Designing a small binder for LldG

The target is L-lactate dehydrogenase complex protein LldG from Marinilabiliaceae, possibly just one domain of it.

Target sequence: MANKNARENILRRLRSAPSFKWSVSPGATGETDPFPTPDNLIEAFHKELTEVSGEFKQFSSIEDAIKEIVSIAKESNYDSIWCSIENLSQIISQHGIEINNSPETPLAVAGCEHLISNTGSVFASSYTGSGRQVYVSAETLIIIAFETQLVPQIKDALQNLQKSNHKPSWTGLITGPSRTADIEKTLVLGAHGPRRLIVFLISKTTSSQS

The starting binder has 77 residues: DSKIILLLNARKLSLSDLFDIVPFALDNNAFIIISRQKPGVKIIIESKTEKTAKVRFEFIDEDGKVTESKIETFKKN

Backbone model:
């Protein structure tokens, strides 16, 4: 029976592996070299995010991350924060910062589905609950993420979505902030991405003891 | 009912990544929108039938020049 449970777990994983109906045909060029799976997901993500001009800070609790968000707003003399996640916005407002969910608000806070370690990318969707506009139009975007949301590659995030019976209406992959020249040339739906992208990684899913 | 895949600042996407993104988009009848062209990738559907799709990938450097162009066939299994 122990071997049956192990076999059942293996079979469940195989059945859960992405079974895209579409695939690239055999004989596609072999010039693609899969990006190596990182040994340390946090370290790899931090390195790749920095290479694309993103910023990274790690916290042991969400409370400490929120205090830093409030501090950034006060240091920048911002009167309000754009945050559409209900629970997070309530906590932020308890620190005396108003919530103003409009594109004119210079500081935005959002969640994500995953962080992609080998590209330094933020993976988000309509299920994140932050709305799509914050990811495409925010001036400064702070992403709150948990260590458990790190995955090695984009395919891991797509595989997780493919397993769901409830596909999101949109998904997004944000790889670093936009440069000024890129923003001026991007006219499609105003979808240029943030000018400043900051990832706050929380190493624990509960309140910190520190 | 349209689904959208947004690729914002797609400067680190490899062919291997695209071989995962495009099938996911095709499976979900999703539109792929790319916000950045330099450096970046252009994804052009040359043709599509119920069971096959030919897709051109053009990789673009910082200067806006295409450094690699590939056409790949995708099949519905």
């Amino acid at each position: 029976m122990a071997n049956k449970n192990a076999r059942e777990n293996i079979l469940r994983r195989l059945r859960s592996a992405p079974s895209f109906k579409w695939s690239v045909s055999p004989g596609a060029t072999g010039e693609t070299d899969p990006f190596p799976t990182p040994d340390n997901l946090i370290e790899a993500f931090h390195k790749e995010l920095t290479e694309v001009s993103g910023e990274f800070k790690q916290f042991s609790s969400i409370e400490d991350a929120i205090k830093e968000i409030v501090s950034i707003a006060k240091e920048s003399n911002y009167d309000s924060i754009w945050c559409s996640i209900e629970n997070l916005s309530q906590i932020i407002s308890q620190h005396g910062i108003e919530i103003n969910n409009s594109p004119e608000t210079p500081l935005a806070v959002a969640g994500c589905e995953h962080l992609i370690s080998n590209t330094g990318s933020v993976f988000a969707s309509s299920y994140t609950g932050s709305g799509r506009q914050v990811y495409v139009s925010a001036e400064t975007l702070i992403i709150i993420a948990f260590e458990t949301q790190l995955v090695p590659q984009i395919k891991d995030a797509l595989q997780n979505l493919q397993k769901s019976n409830h596909k999101p209406s949109w998904t997004g992959l944000i790889t670093g902030p936009s440069r000024t020249a890129d923003i001026e040339k991007t006219l499609v739906l105003g979808a240029h991405g943030p000018r400043r992208l900051i990832v706050f990684l929380i190493s624990k899913t509960t309140s910190s003891q520190s | 009912d349209s689904k959208i895949i947004l690729l914002l600042n797609a400067r680190k996407l490899s062919l291997s990544d695209l071989f995962d993104i495009v099938p996911f988009a095709l499976d979900n009848n999703a539109f792929i929108i790319i916000s950045r062209q330099k450096p970046g990738v252009k994804i052009i559907i040359e043709s599509k039938t119920e069971k096959t799709a030919k897709v051109r990938f053009e990789f673009i450097d910082e200067d806006g020049k295409v450094t690699e162009s590939k056409i790949e066939t995708f099949k519905k299994n």

The site includes the target's strand from Trp170 to Thr175, its stretch from Phe20 to Ser25, and the helix carrying Ile154 to Gln162. None of these binders has been made or tested, so every structure and binding effect is a prediction. Each design places replacements in the best design so far and is compared with it.

Problem: Binder Asp17 rests on target Ile154, Asn28 hydrogen-bonds to target Gln162, and Glu72 grazes target Val24. Would Asp17Phe, Asn28Asp and Glu72Arg together strengthen the grip?

Solution: No, the predicted grip is far weaker. No reliable pose emerges, and the three effects cannot be separated.

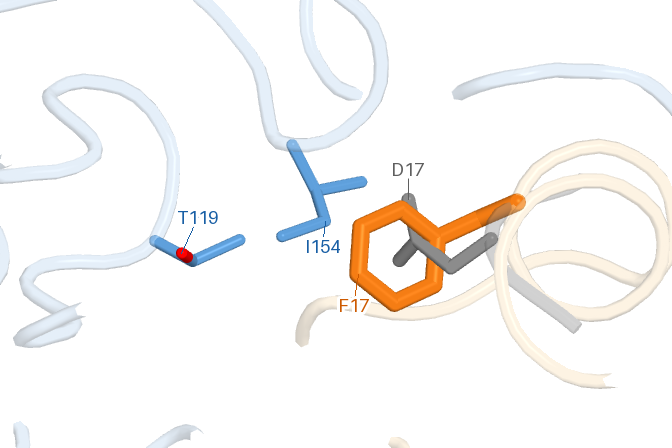
Asp17Phe beside target Thr119 and Ile154, with the old side chain gray, the new one orange and target residues blue. Throughout, dashed lines are the polar contacts of just the one model drawn; the discussion ignores those that don't recur across predictions.

Problem: Binder Leu6 lies against target Arg132 and makes backbone hydrogen bonds with target Thr171 and Leu173. Does Leu6Glu retain less affinity?

Solution: Yes, it is predicted to retain less. Glu6 holds no steady contact, the binder shifts, and its Ile4 loses backbone bonds too. Despite the nearby arginine, a nonpolar side chain probably supports this strand pairing better than an acid.

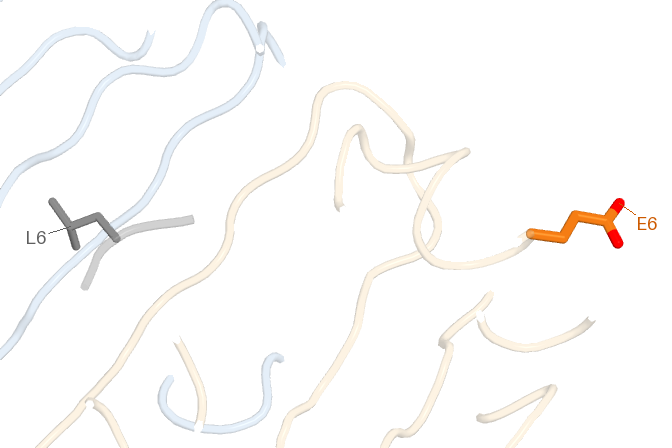
Leu6Glu, with the old binder overlaid on the new pose.

Problem: Binder Asp20 leans on target Lys155. How does Asp20Glu compare in affinity?

Solution: It falls far short in the prediction, with no dependable pose. The charge is unchanged, and the contacts do not explain why one extra methylene costs so much.

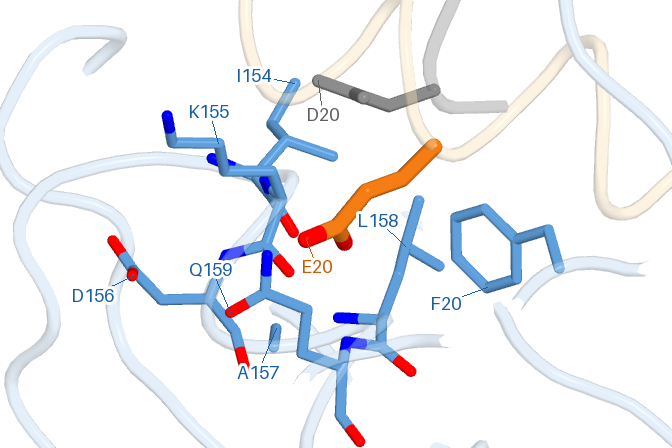
Asp20Glu overlaid on the earlier pose, near target Phe20, Lys155 and Leu158.

Problem: Consider Asp20Tyr, Pro23Lys and Glu72Arg. Binder Asp20 touches target Lys155, Pro23 touches target Phe20, Trp22 and Ser23, and Glu72 grazes target Val24. Does the set raise, lower or preserve binding?

Solution: It raises predicted binding, and all three are carried forward. Tyr20 keeps the old contact, adds target Phe20 and hydrogen-bonds to the backbone of target Glu31. Lys23 forms a salt bridge with that glutamate, and Arg72 settles on target Val24. Added aromatic packing and a more positive surface near the acid may both help, but no replacement can be credited alone.

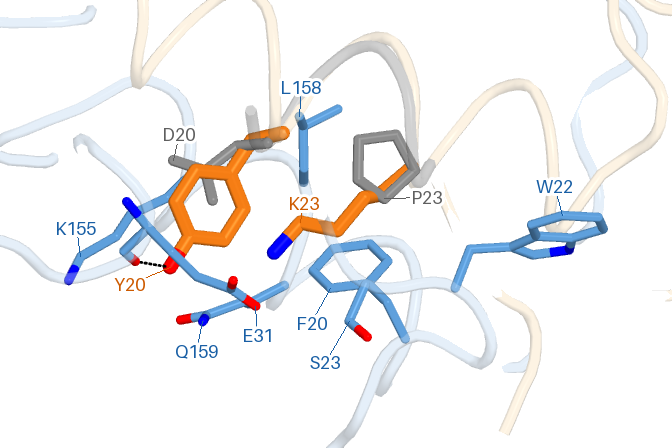
Asp20Tyr and Pro23Lys among target Phe20, Trp22, Glu31 and Lys155.

Problem: Binder Gln37 sits against target Asp182. Is Gln37Lys bad news for binding?

Solution: Yes, predicted binding suffers badly. Lys37 forms a salt bridge with target Glu184, but in a different pose. The new charge pair may come at the expense of the original fit.

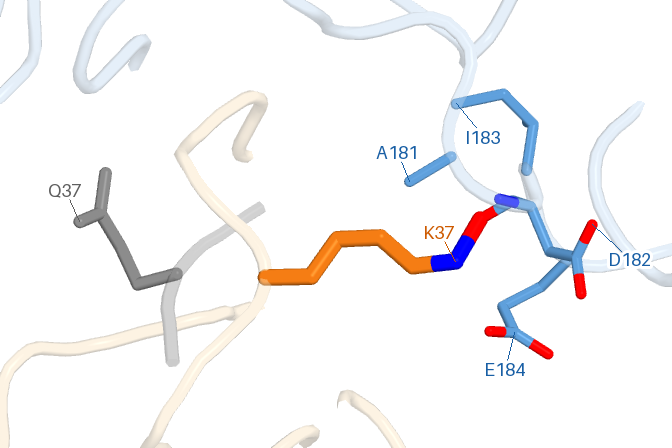
Gln37Lys near target Asp182 and Glu184, with the old binder overlaid on the new pose.

Problem: Binder Asn77 makes a backbone hydrogen bond with target Lys21. Would Asn77Glu tighten the grip?

Solution: No, predicted binding stays roughly where it was. Glu77 keeps the bond, which needs no particular side chain.

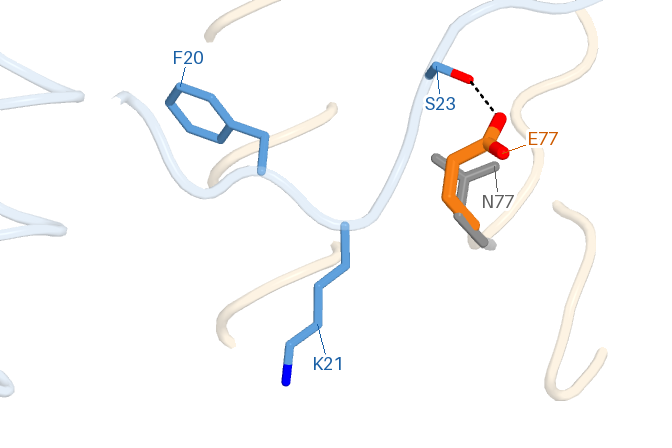
Asn77Glu beside target Phe20, Lys21 and Ser23.

Problem: Binder Ile34 has no steady target contact, Lys75 pairs its backbone with target Ser23, and Lys76 rests on target Trp22. Does the variant with Ile34Leu, Lys75Arg and Lys76Tyr retain less affinity?

Solution: Yes, its computed affinity is lower. The pose shifts, none of the new residues holds a contact, and binder Lys23 leaves target Phe20 and Trp22. Loosening the binder's last strand is a plausible cause, though the responsible replacement is unknown.

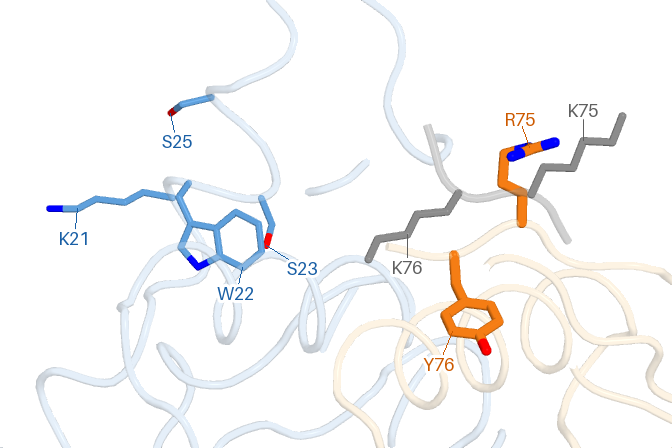
Lys75Arg and Lys76Tyr with target Lys21, Trp22, Ser23 and Ser25.

Problem: Binder Ile5 brushes target Thr171, Leu26 lies on target Trp22, and Arg36 lies on target Lys185. How does the combination Ile5Tyr, Leu26Val and Arg36Val compare?

Solution: Its predicted affinity falls far short. Tyr5 and Val26 keep the same partners, while Val36 only grazes target Asp182. The binder moves and its Tyr20 loses target Phe20, a disturbance that could stem from any of the three.

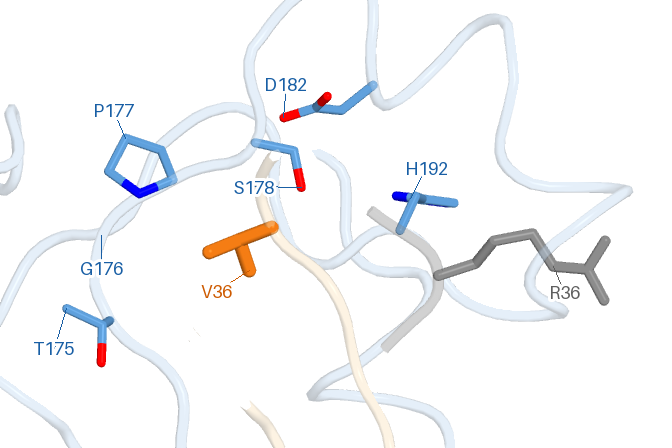
Arg36Val near target Pro177 and Asp182, with the old binder overlaid on the new pose.

Problem: Consider Asn77Gln, at the binder residue whose backbone bonds to target Lys21. Does it raise, lower or preserve binding?

Solution: It preserves predicted binding. Gln77 keeps that bond and adds one to target Ser23, while binder Arg36 and Lys38 lose contacts. This end of the chain seems tolerant of polar side chains.

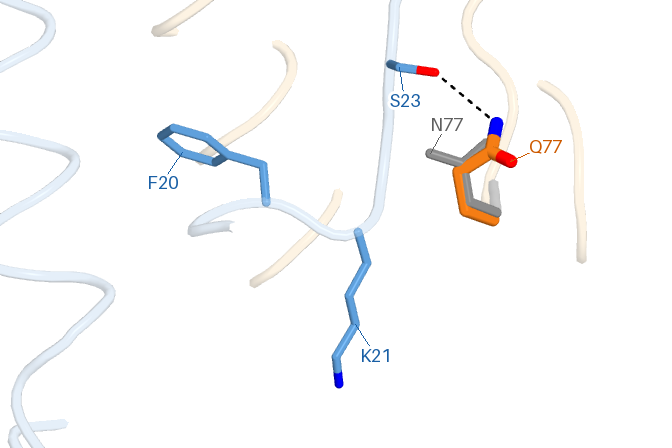
Asn77Gln beside target Phe20, Lys21 and Ser23.

Problem: Binder Asn9 hydrogen-bonds to target Thr175, Arg36 touches target Lys185, and Thr49 skims target Trp22. Are Asn9His, Arg36Pro and Thr49Gly bad news?

Solution: Yes, modelled binding drops sharply. His9 loses the hydrogen bonds, Pro36 has no steady partner, and in the shifted pose binder Lys12 leaves target Val52 and Thr119. Proline and glycine can also unsettle a backbone, so blame remains uncertain.

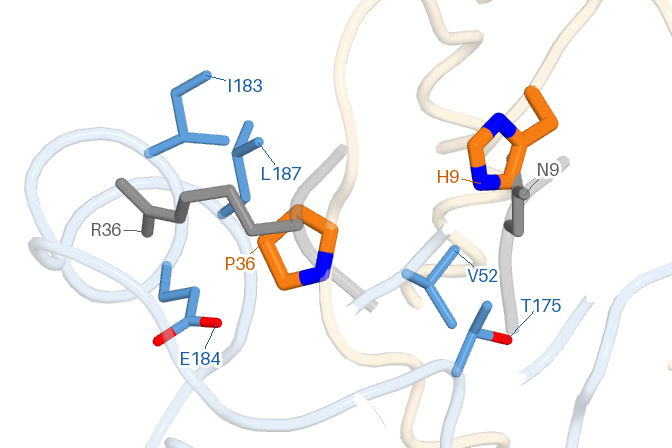
Asn9His and Arg36Pro near target Val52, Thr175 and Glu184, with the old binder overlaid on the new pose.

Problem: Binder Phe24 nestles among target Phe20, Leu158, Leu161 and Gln162. Would Phe24Tyr strengthen the grip?

Solution: Yes, it strengthens predicted binding and is carried forward. Tyr24 keeps the same partners, while binder Lys3 gains target Lys167 and Pro168, and binder Leu8 reaches target Ala191. The ring still suits this mostly nonpolar patch. Its hydroxyl shows no hydrogen bond, so the gain may reflect subtly better seating.

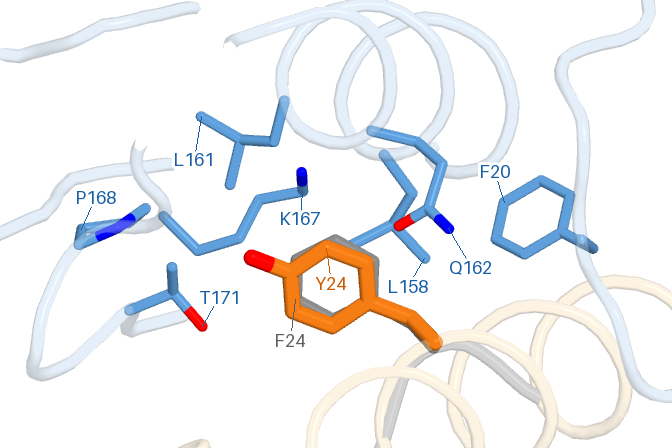
Phe24Tyr among target Phe20, Leu158, Leu161 and Gln162.

Problem: Binder Phe74 spans target Trp22, Ser23 and Val24. Does Phe74Trp retain less affinity?

Solution: Yes, it is expected to hold less. Trp74 touches only target Trp22, and binder Tyr24 loses target Phe20. The larger ring probably fits this surface less snugly.

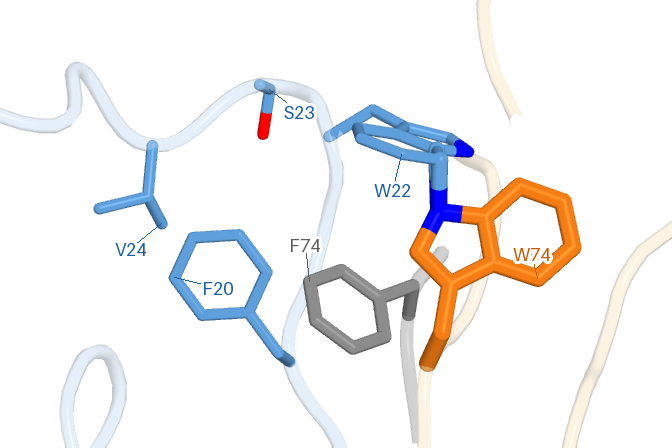
Phe74Trp with target Phe20, Trp22, Ser23 and Val24.

Problem: Binder Ser16 touches target Asp33. How does Ser16Lys compare in affinity?

Solution: It closely matches the best design so far in the prediction. Lys16 reaches target Glu31 as well, but forms no salt bridge with either acid, which may be why nothing is gained.

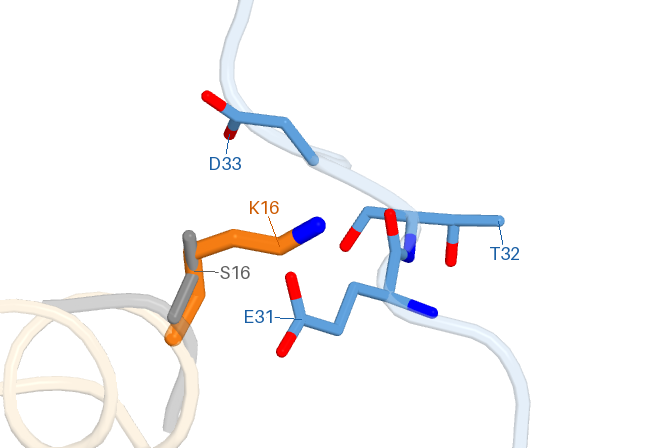
Ser16Lys beside target Glu31, Thr32 and Asp33.

Problem: Consider Lys3His, where the binder's lysine lies along target Lys167, Pro168 and Ser169. Does it raise, lower or preserve binding?

Solution: Computed binding is preserved. His3 rests on target Pro168 and Trp170, apparently trading one set of contacts for a comparable one.

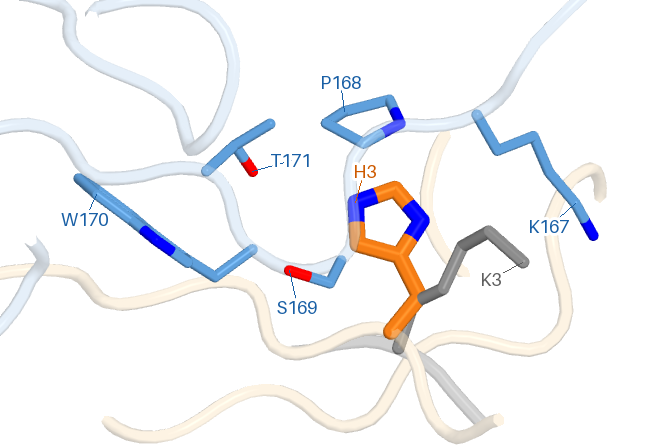
Lys3His beside target Lys167 through Thr171.

Problem: Binder Arg11 lies on target Val52 and hydrogen-bonds to the backbone of target Thr175. Is Arg11Leu bad news?

Solution: Yes, predicted binding suffers greatly, and no convincing pose remains. Leucine could cover a valine, but its side chain cannot donate a hydrogen bond, so arginine's reach and polar tip probably matter.

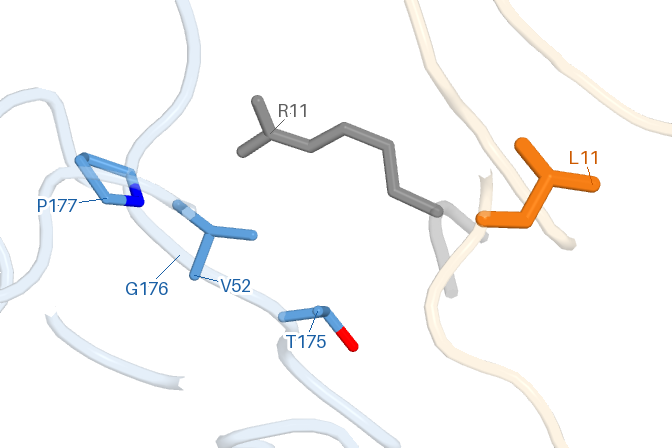
Arg11Leu overlaid on the earlier pose, near target Val52, Thr175 and Pro177.

Problem: Binder Lys23 rests on target Phe20 and Trp22. Would Lys23Arg strengthen the grip?

Solution: No, the modelled grip barely changes. Arg23 touches target Phe20 and Ser23 and hydrogen-bonds to the backbone of target Trp22. Either long, basic side chain seems to serve.

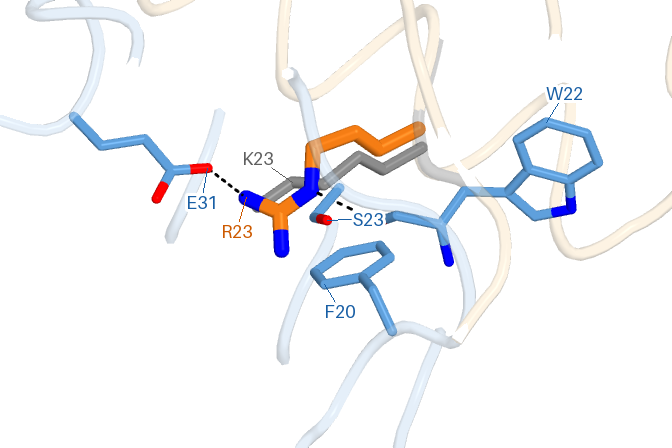
Lys23Arg with target Phe20, Trp22, Ser23 and Glu31.

Problem: Binder Thr52 only skims target Trp22. Does Thr52Met retain less affinity?

Solution: No, predicted affinity is about the same. Met52 is just as loosely engaged, suggesting that this position lies at the margin of the interface.

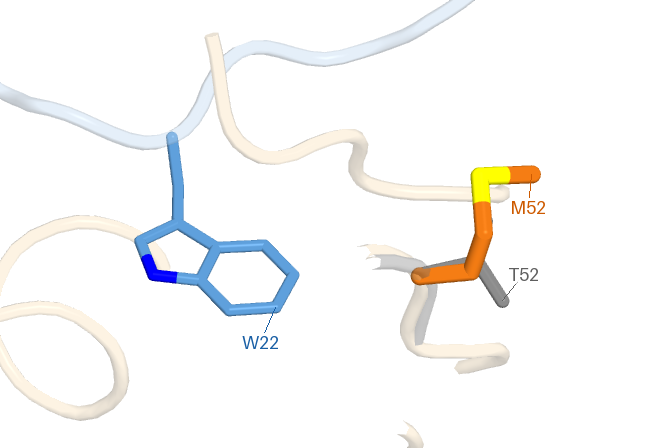
Thr52Met near target Trp22.

Problem: Binder Leu6 touches target Arg132 and pairs with target Thr171 and Leu173, Arg36 touches target Lys185, and Lys51 brushes target Trp22. How does the set Leu6Glu, Arg36Ser and Lys51Asn compare?

Solution: It falls far short in predicted affinity. Glu6 again loses its contacts, the pose shifts, and binder Lys3 detaches. Ser36 and Asn51 scarcely meet the target. Leu6Glu was unfavorable alone in the starting binder, so it probably contributes.

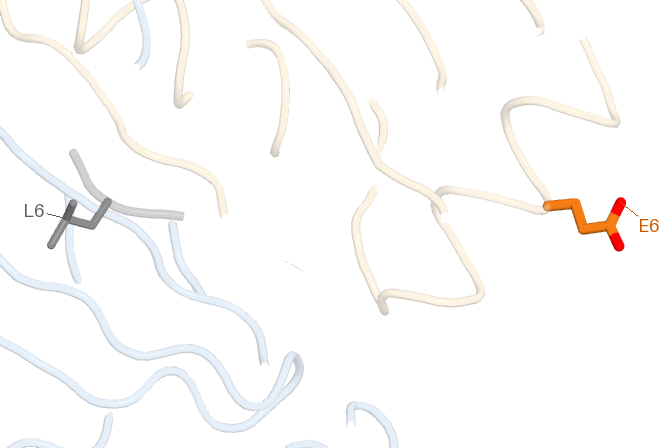
Leu6Glu within the triple replacement, with the old binder overlaid on the new pose.

The best design overall carries Asp20Tyr, Pro23Lys, Phe24Tyr and Glu72Arg. It has a confidently modelled interface and is predicted to bind far better than the starting binder.

Final sequence: DSKIILLLNARKLSLSDLFYIVKYALDNNAFIIISRQKPGVKIIIESKTEKTAKVRFEFIDEDGKVTESKIRTFKKN

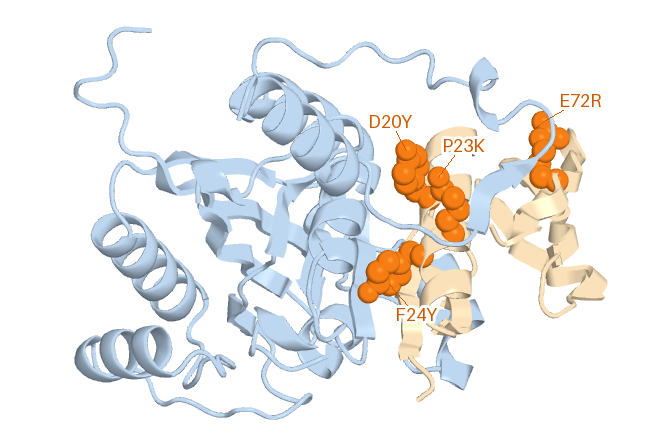
The final complex, with the target pale blue, the binder pale orange and the replaced side chains as orange spheres.

The predictions favor a binder that pairs backbones with the target in two places. Binder Ile4, Leu6 and Leu8 run along target Ser169 to Thr175, with leucine preferred to glutamate at position 6. Binder Thr73, Lys75 and Asn77 follow target Lys21 to Ser25, with phenylalanine preferred to tryptophan at position 74.

On the binder's helix, the favored design has tyrosines at 20 and 24 against target Phe20 and the Lys155 to Gln162 surface, and a long basic residue at 23. The benefit of Tyr20, Lys23 and Arg72 is shown only as a group, with Arg72 forming the salt bridge to target Glu31 in the final model. Binder Arg11 reaches the backbone of target Thr175, and binder Lys12 forms salt bridges with target Glu48 and Glu51.

Binder positions 3, 16, 52 and 77 tolerate the replacements tried. The predictions argue against glutamate at 6 or 20, leucine at 11, lysine at 37 and tryptophan at 74. Replacing binder Arg36 also calls for caution, though it was only changed alongside other residues.